Client: My target is an Rha family transcriptional regulator from Pseudomonadaceae, possibly just one domain of it.

Target sequence: MEQVHRAIHEAVLEAGPKQLAHLMGMSHTALLNRSNPNDDSHRLNLEQFLQILVHSKNVEPLEHLANTLGYALVPQARPASKNLIEALVHLAAEYGDVSRLVHDALADGRVSPFEKANIQKEIGHVRQSLLVLEESVKAA

Starting nanobody: EVQLQASGGGLVQAGGSLRLSCAASRSISDFILVGWYRQAPGKQRELVASIILEWTKTYPDSVKGRFAISRDNAENTVYLQMNSLKPEDTAVYYCNTMDYNRRDFWGQGTQVTVSS

This is the structural model for those sequences.
């Protein structure tokens, strides 16, 4: 937990404690006291911890907390939503590209390492397009 | 990119109410944070209300119980309902969003003036 408290303190200092306090709607003094790793009498609540992570744009405190519990953070892709029909059409185009690459790769009876890499890359494009569609459904 | 259009400001008597609107050019479901800030002449910009992750609402003590933030995903609009207005609420009010890639977007301000 000492690493987590230091990471919180560093996130506050790096973001600028005065500016961060204004963004969070709390006093500069209260923020410094509650984020001080050497002050046992002051505590952040869960909402304040979340606000520090979001406004400082620094997730190291959360990463250290996860590591202390034996977990690692993995960034989750959240692409911007688009028009629902546009998202669907784009997904269909990317899927068609995968089908074409596989068809072309099998034309000579085997798939080269170069062709495997290209197919895997295009599969990644399909995965991204599916995430965009998912976000677009939520926004509709 | 994201364009934010704030409206609903104006002149109001103390004790009155106003509702501010912030229309976004993109779905507000794309944002981890939506919020309202204000800046009075000679003062620093301060939080008025925010929503993080669609459910965590935060208000400073100066407005708690009087102001309410809300969002309407169908209209891509963030609202600030301001009740029991006081002369010290006089300021330019700004809407703000942050997307999941941590990019901040700010709207043009709308003036709120509360006369005694």
């Amino acid at each position: 937990m000492e690493q987590v408290h230091r990471a919180i303190h560093e996130a506050v200092l790096e973001a600028g404690p005065k500016q961060l306090a204004h963004l969070m709607g709390m006093s500069h003094t209260a923020l410094l006291n509650r984020s001080n790793p050497n002050d046992d009498s002051h505590r952040l609540n869960l909402e304040q911890f979340l606000q520090i992570l979001v406004h400082s744009k620094n997730v190291e405190p959360l990463e250290h907390l996860a590591n202390t519990l034996g977990y690692a953070l993995v960034p989750q892709a959240r692409p911007a939503s688009k028009n629902l029909i546009e998202a669907l059409v784009h997904l269909a185009a990317e899927y068609g590209d995968v089908s074409r690459l596989v068809h072309d790769a099998l034309a000579d009876g085997r798939v080269s390492p170069f062709e495997k890499a290209n197919i895997q890359k295009e599969i990644g494009h399909v995965r991204q397009s599916l995430l965009v569609l998912e976000e677009s459904v939520k926004a509709a | 990119e994201v364009q934010l259009q704030a409206s609903g400001g104006g002149l109001v008597q103390a004790g009155g109410s106003l509702r501010l609107s912030c229309a976004a050019s993109r779905s507000i479901s794309d944002f981890i944070l939506v919020g309202w800030y204000r800046q009075a002449p000679g003062k620093q910009r301060e939080l008025v209300a925010s929503i993080i992750l669609e459910w965590t609402k935060t208000y400073p003590d100066s407005v708690k119980g009087r102001f309410a933030i809300s969002r309407d995903n169908a209209e891509n609009t963030v609202y600030l309902q301001m009740n029991s207005l006081k002369p010290e609420d006089t300021a330019v009010y700004y809407c703000n969003t942050m997307d999941y890639n941590r990019r901040d977007f700010w709207g043009q301000g709308t003036q709120v003036t509360v006369s005694s």

Where does the nanobody sit?

Consultant: It lies across the target's helical residues from Glu47 to Val54 and the loop residue Lys57, reaching Leu23 on one side and Arg78 to Ser81 on the other. Numbering is sequential along each chain, with no antibody scheme. Structures and effects on binding alike are computed, reflecting how a structure prediction model rates the interface, and nothing is measured. Each round is compared with the incumbent, the best design so far.

Client: Round 1 is R102F, in CDR3.

Consultant: Predicted affinity increases, and this becomes the incumbent. The binder's Arg102 lies against the target's Lys57, whereas Phe102 touches both Lys57 and Val59. The ring probably suits the lysine's hydrocarbon stem and the valine, and it removes a positive charge beside another.

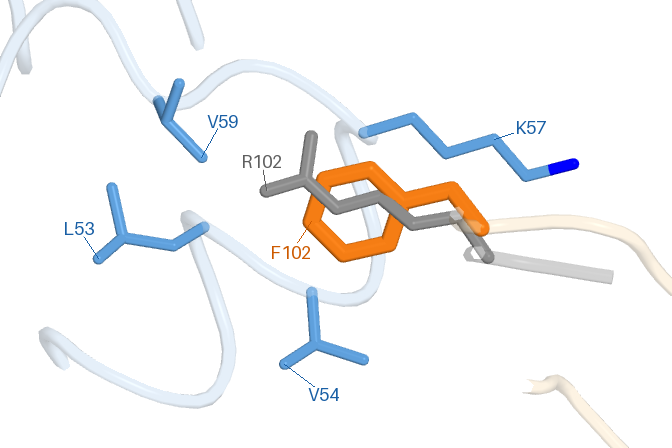
R102F beside target Leu53, Val54, Lys57 and Val59, with the old side chain gray, the new one orange and target residues blue. The close-ups each come from a single predicted structure, whose polar contacts are dashed; some don't hold up in repeat predictions, and the text doesn't count them.

Client: What about I28L+T56I+M98R?

Consultant: It scores above the incumbent, so all three edits carry forward. In CDR2, Thr56 only grazes the target's Glu47, while the greasier Ile56 nestles against Glu47, Leu50 and Gln51. In CDR3, Arg98 trades methionine's packing on target Val54 for a hydrogen bond to that residue's backbone, and rests on Lys57 despite their like charges. CDR1 position 28 makes no lasting contact either way. Added hydrophobic coverage is a plausible cause, but no edit is isolated.

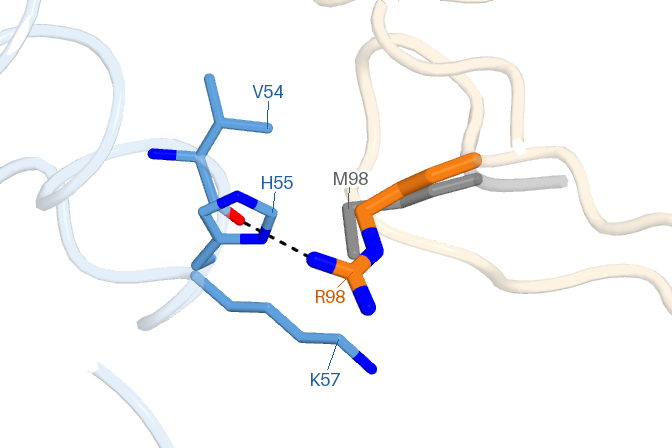
M98R with target Val54, His55 and Lys57.

Client: How does S29R+L53D+Y100L fare?

Consultant: Computed binding holds about level, and the incumbent stays. In CDR1, Arg29 reaches the target's Lys138, where serine only brushes Ala139. In CDR2, Asp53 gives up leucine's hydrophobic contact with target Leu50, though the binder's Ile52 now touches it. In CDR3, Leu100 leans on target Arg78 as tyrosine does. Gains and losses may cancel.

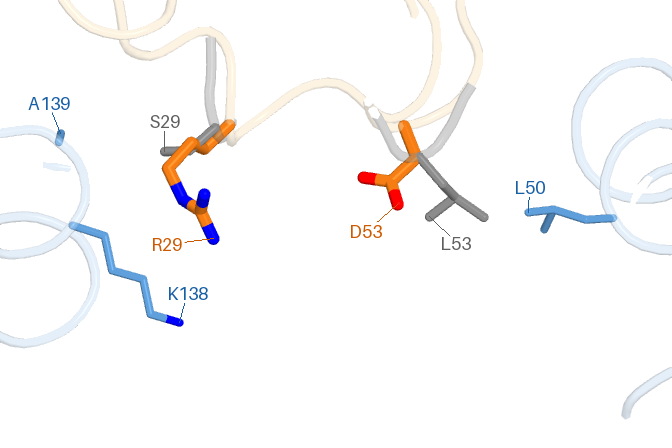
S29R and L53D with target Leu50, Lys138 and Ala139.

Client: And D30S+Y59R+F102M?

Consultant: Predicted affinity decreases sharply. Ser30 loses the aspartate's hydrogen bonds to the target's Ser81, and CDR2's Arg59 finds no partner, where tyrosine skims target Gly25. Met102 holds target Lys57 through packing and a backbone hydrogen bond but misses Val59. A flexible chain may cover that patch less well than a ring, though the blame could be shared.

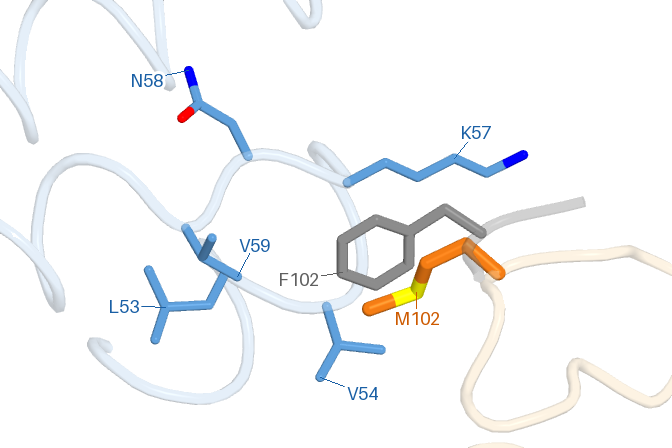
F102M with target Leu53, Val54, Lys57, Asn58 and Val59.

Client: Round 5 is D30G+R98M+N101R.

Consultant: It scores about even with the incumbent, which stays. Gly30 drops the bonds to target Ser81, along with an unfavorable charge near Glu135. Met98 returns to packing on target Val54, and CDR3 position 101 shifts its glancing touch from target Arg78 to Ala77. Neither Asp30 nor Arg98 looks indispensable.

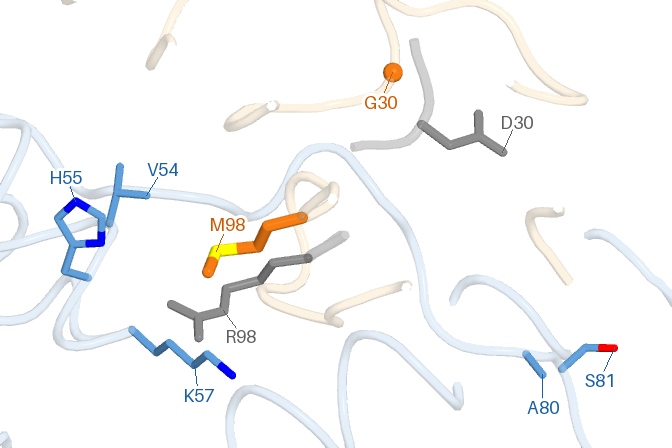
R98M and D30G with target Val54, His55, Lys57, Ala80 and Ser81.

Client: What happens with R98V+Y100W+F102E?

Consultant: Computed binding goes down steeply. The model cannot place this nanobody with confidence, so there are no new contacts to interpret. The edits replace CDR3 side chains that meet the target's Val54, Lys57, Val59 and Arg78, which may disturb too much at once.

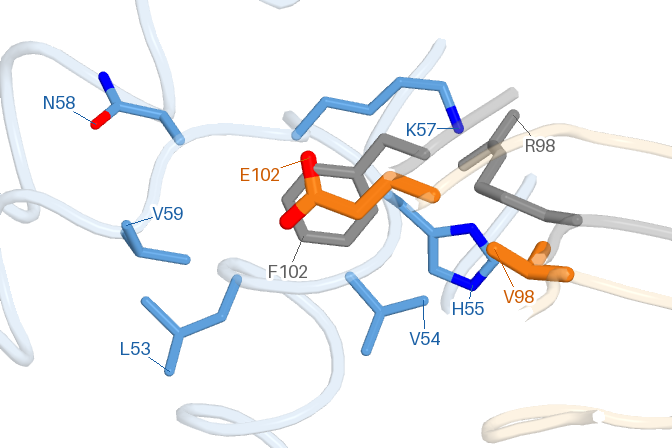
F102E and R98V with target Leu53, Val54, His55, Lys57, Asn58 and Val59.

Client: How about R98M+N101R+F102G?

Consultant: That scores below the incumbent. Met98 touches target Lys57 but lacks arginine's bond to Val54, and Arg101 has no stable partner. Gly102 makes a backbone hydrogen bond to Lys57 but has no side chain to cover it or Val59. The first two edits also appear in the neutral round 5, so the missing ring is the likelier cause.

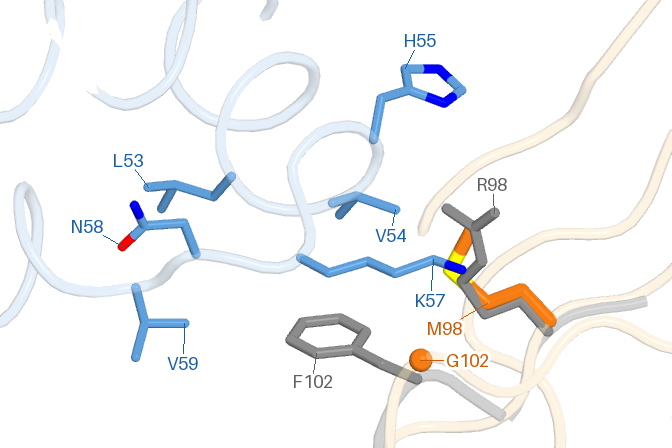
R98M and F102G with target Leu53, Val54, His55, Lys57, Asn58 and Val59.

Client: Round 8 is R26P+T58N+F102D.

Consultant: Predicted affinity decreases by a wide margin. In CDR1, Pro26 loses arginine's contact with target Ala80. In CDR2, Asn58 keeps threonine's contact with target Met24 and its hydrogen bond to Gln51. Asp102 touches target Lys57 but forms no salt bridge and leaves Val59 uncovered, so an opposite charge seems no substitute for the ring, though the proline may also contribute.

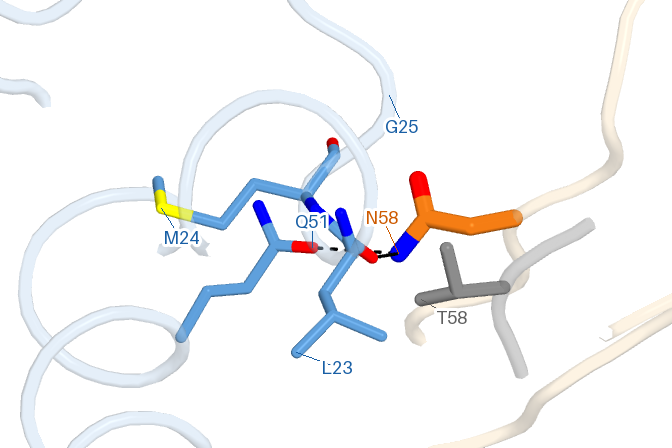
T58N with target Leu23, Met24, Gly25 and Gln51.

Client: What does D30G+Y100L+F102G do?

Consultant: It scores far below the incumbent. Gly30 lets go of target Ser81, Leu100 slips off Arg78, and Gly102 has only a backbone bond to Lys57. D30G and Y100L each occur in a neutral round, which points toward F102G, perhaps aggravated by loosening CDR1 and CDR3 together.

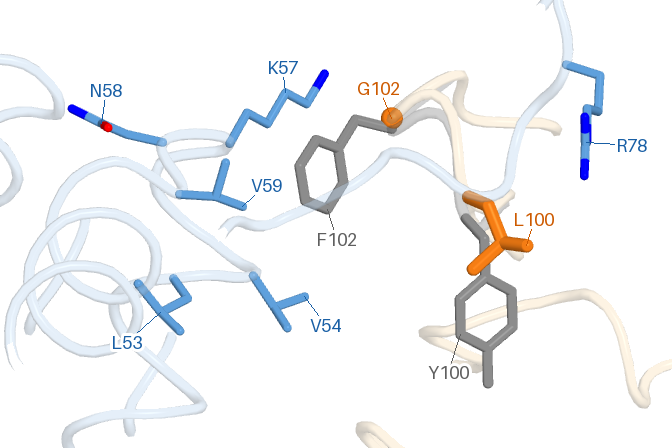
F102G and Y100L with target Leu53, Val54, Lys57, Asn58, Val59 and Arg78.

Client: And D30G+R98M+N101G?

Consultant: Predicted affinity is essentially unchanged, and the incumbent stays. The bonds to target Ser81 disappear again, while Met98 lies against both Val54 and Lys57, perhaps compensating for arginine's lost hydrogen bond. Gly101 gives up only a faint touch on target Arg78. Alongside round 5, this suggests the side chain at 101 matters little.

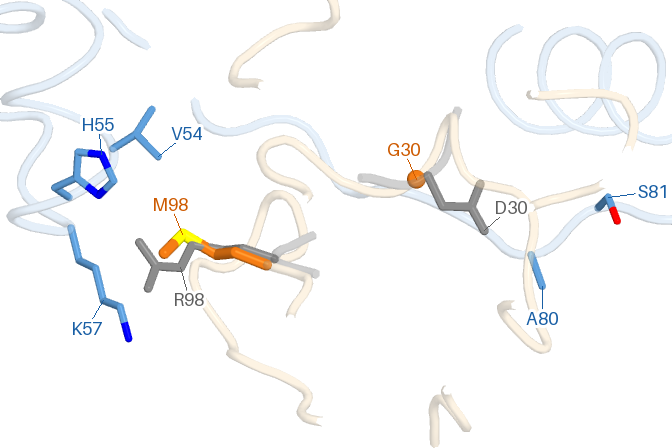
R98M and D30G with target Val54, His55, Lys57, Ala80 and Ser81.

Client: Round 11 is I52V+W55D+Y100Q.

Consultant: Computed binding goes up, making this the new incumbent. In CDR2, the smaller Val52 retains isoleucine's contacts with target Gln51, Val54 and His55. Asp55 abandons tryptophan's contact with target Glu47. Gln100 still rests on target Arg78 and adds a hydrogen bond, a natural pairing of an amide oxygen with arginine. Elsewhere, the binder's Leu33 moves from target Val54 to His55, and Asp30 loses its bonding to Ser81. The glutamine's bond may help, but the edits share the credit.

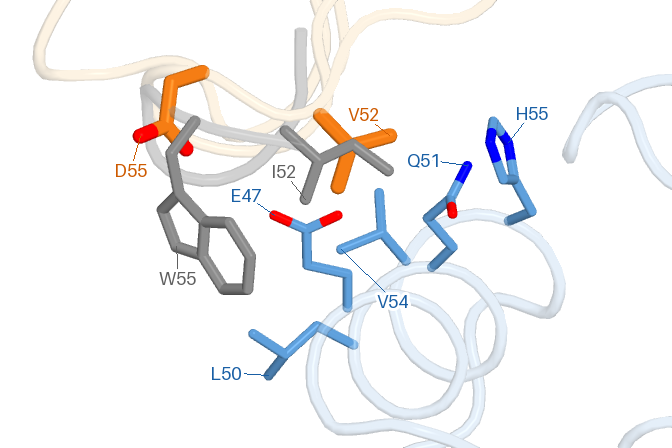
I52V and W55D with target Glu47, Leu50, Gln51, Val54 and His55.

Client: How does L28I+V52I+F102G compare?

Consultant: Predicted affinity decreases greatly. Position 28 still has no lasting contact, Ile52 misses target His55, and Gly102 keeps only the backbone bond to Lys57. The nanobody shifts, gaining salt bridges from its Arg26 and Asp30 to target Glu135 and Lys138, while its Ile32 and Leu33 leave Val54 and His55. Those peripheral charge pairs apparently cannot replace central packing.

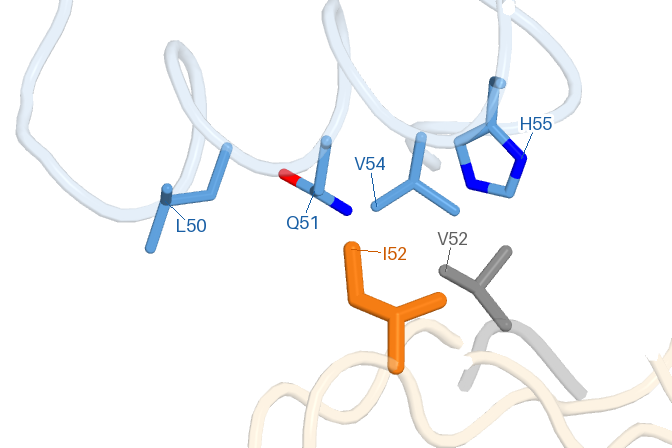
V52I with target Leu50, Gln51, Val54 and His55.

Client: What about F102S alone?

Consultant: It scores below the incumbent. Ser102 preserves both the backbone bond and the packing with target Lys57, but no longer reaches Val59. As a lone edit, it shows that the model prefers phenylalanine here, most likely for that wider nonpolar coverage.

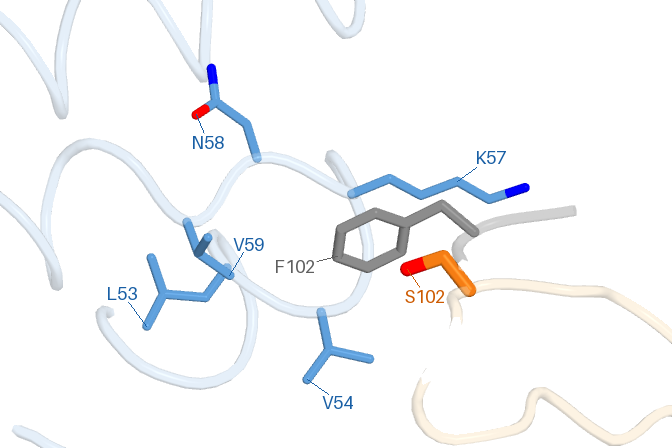
F102S with target Leu53, Val54, Lys57, Asn58 and Val59.

Client: Round 14 is V52I+Q100Y+F102G.

Consultant: Computed binding goes down. The binder's Ile52 and Leu33 both lose target His55, Tyr100 touches Arg78 without glutamine's hydrogen bond, and Gly102 exposes Val59. The binder's Asp30 regains its bonds to target Ser81, evidently without making up the difference. Since the ring goes too, the two reversions cannot be judged separately.

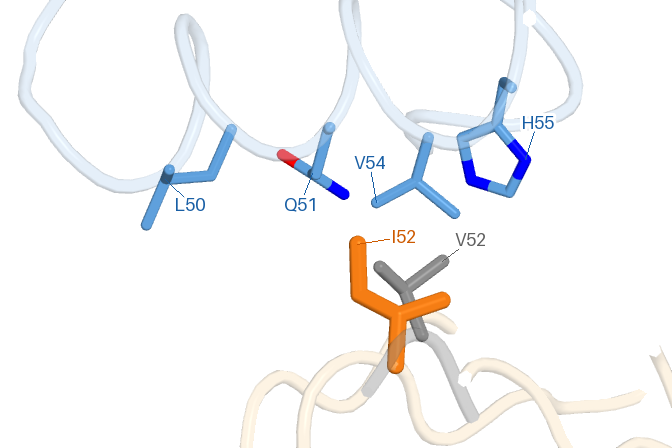
V52I with target Leu50, Gln51, Val54 and His55.

Client: And S29K+D30S+L53W?

Consultant: Predicted affinity decreases. Lys29 loses serine's contact with target Lys138, possibly through charge repulsion, and Ser30 removes the charge near Glu135 without finding a partner. Trp53 keeps target Leu50, hydrogen bonds to its backbone and reaches Val54. However, the binder's Leu33 leaves target His55 and its Gln100 leaves Arg78, so the local gain may come at the expense of fit elsewhere.

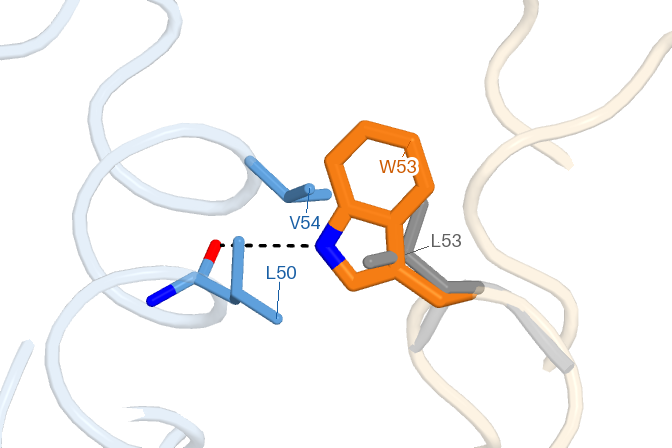
L53W with target Leu50 and Val54.

Client: What does S50K do, in CDR2?

Consultant: This single edit scores far below the incumbent. Ser50 hardly reaches target Leu23, while Lys50 bonds to its backbone and presses against Leu23 and His55. Meanwhile the binder's Leu33 and Val52 lose His55, and its Gln100 loses the bond to target Arg78. The long, charged chain probably crowds its neighbors out of better positions.

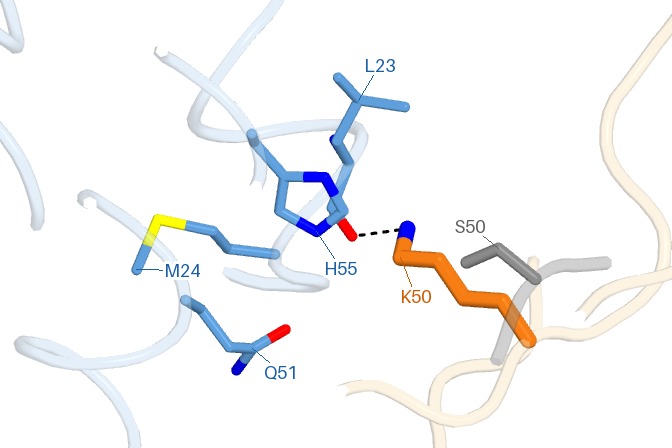
S50K with target Leu23, Met24, Gln51 and His55.

Client: Round 17 is S27F+T58L+R98K.

Consultant: Computed binding goes down heavily, and no reliable placement emerges. In the incumbent, CDR1's Ser27 skims target Ser81 and Ala139, Thr58 bonds to Gln51, and Arg98 bonds to the Val54 backbone. Leucine's side chain cannot supply threonine's hydrogen bond, which may matter, but the contacts cannot settle the cause.

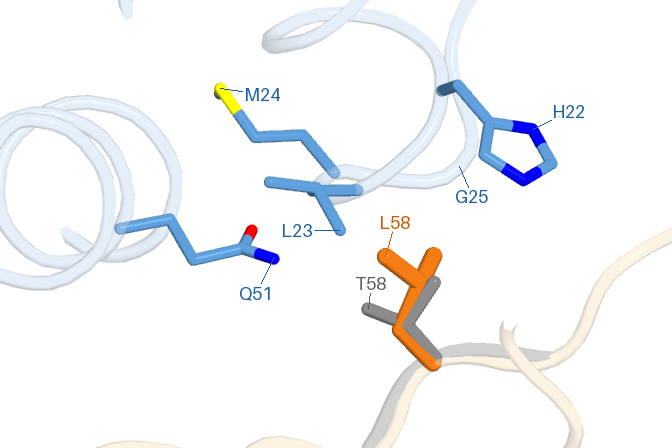
T58L, laid onto the incumbent's pose, with target His22, Leu23, Met24, Gly25 and Gln51.

Client: How about L53F+F102S+D104W?

Consultant: Predicted affinity decreases markedly, again with no trustworthy pose. The edits replace the leucine on target Leu50, the ring on Lys57 and Val59, and the CDR3 aspartate that forms a salt bridge with Lys57. F102S alone costs less, so the others probably add harm, perhaps through losing that bridge.

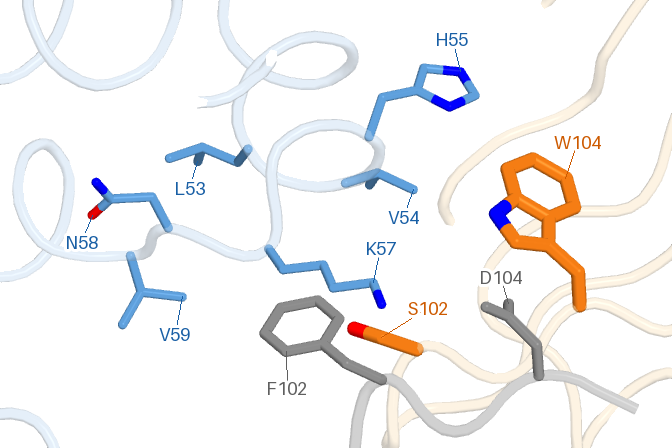
F102S and D104W with target Leu53, Val54, His55, Lys57, Asn58 and Val59.

Client: Which design is best overall?

Consultant: The round 11 incumbent, carrying I28L+I52V+W55D+T56I+M98R+Y100Q+R102F. It scores far above the start, although its predicted interface is only moderately confident.

Final sequence: EVQLQASGGGLVQAGGSLRLSCAASRSLSDFILVGWYRQAPGKQRELVASIVLEDIKTYPDSVKGRFAISRDNAENTVYLQMNSLKPEDTAVYYCNTRDQNFRDFWGQGTQVTVSS

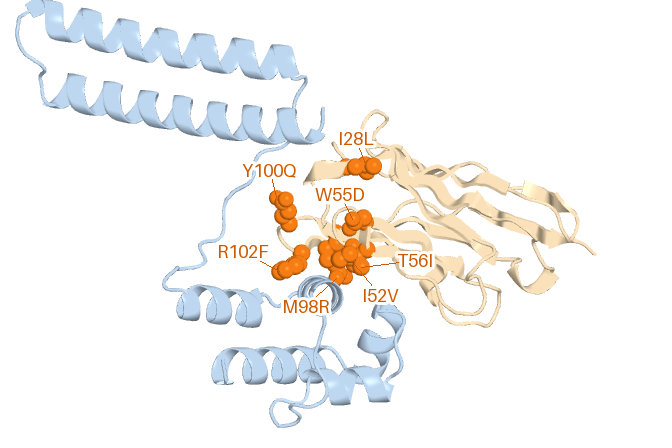
The final complex, with the target pale blue, the binder pale orange and side chains that differ from the start as orange spheres.

Client: So what does this target want from a binder?

Consultant: The predictions most clearly favor phenylalanine at binder position 102, covering target Lys57 and Val59, with Asp104 nearby to pair with the lysine. Every design that replaces that ring scores lower.

With less direct evidence, they favor aliphatic side chains at binder positions 32, 33, 52, 53 and 56, spread over the target helix from Glu47 to His55. Polar partners complete the fit, with Thr58 bonding to target Gln51 and Gln100 to Arg78. Either arginine or methionine appears workable at binder position 98, while 30 and 101 seem forgiving.

They disfavor small, flexible or charged replacements at 102, and lysine in place of the small serine at 50. Extra hydrogen bonds or salt bridges do not appear to pay when they come with lost packing on the target's central helix.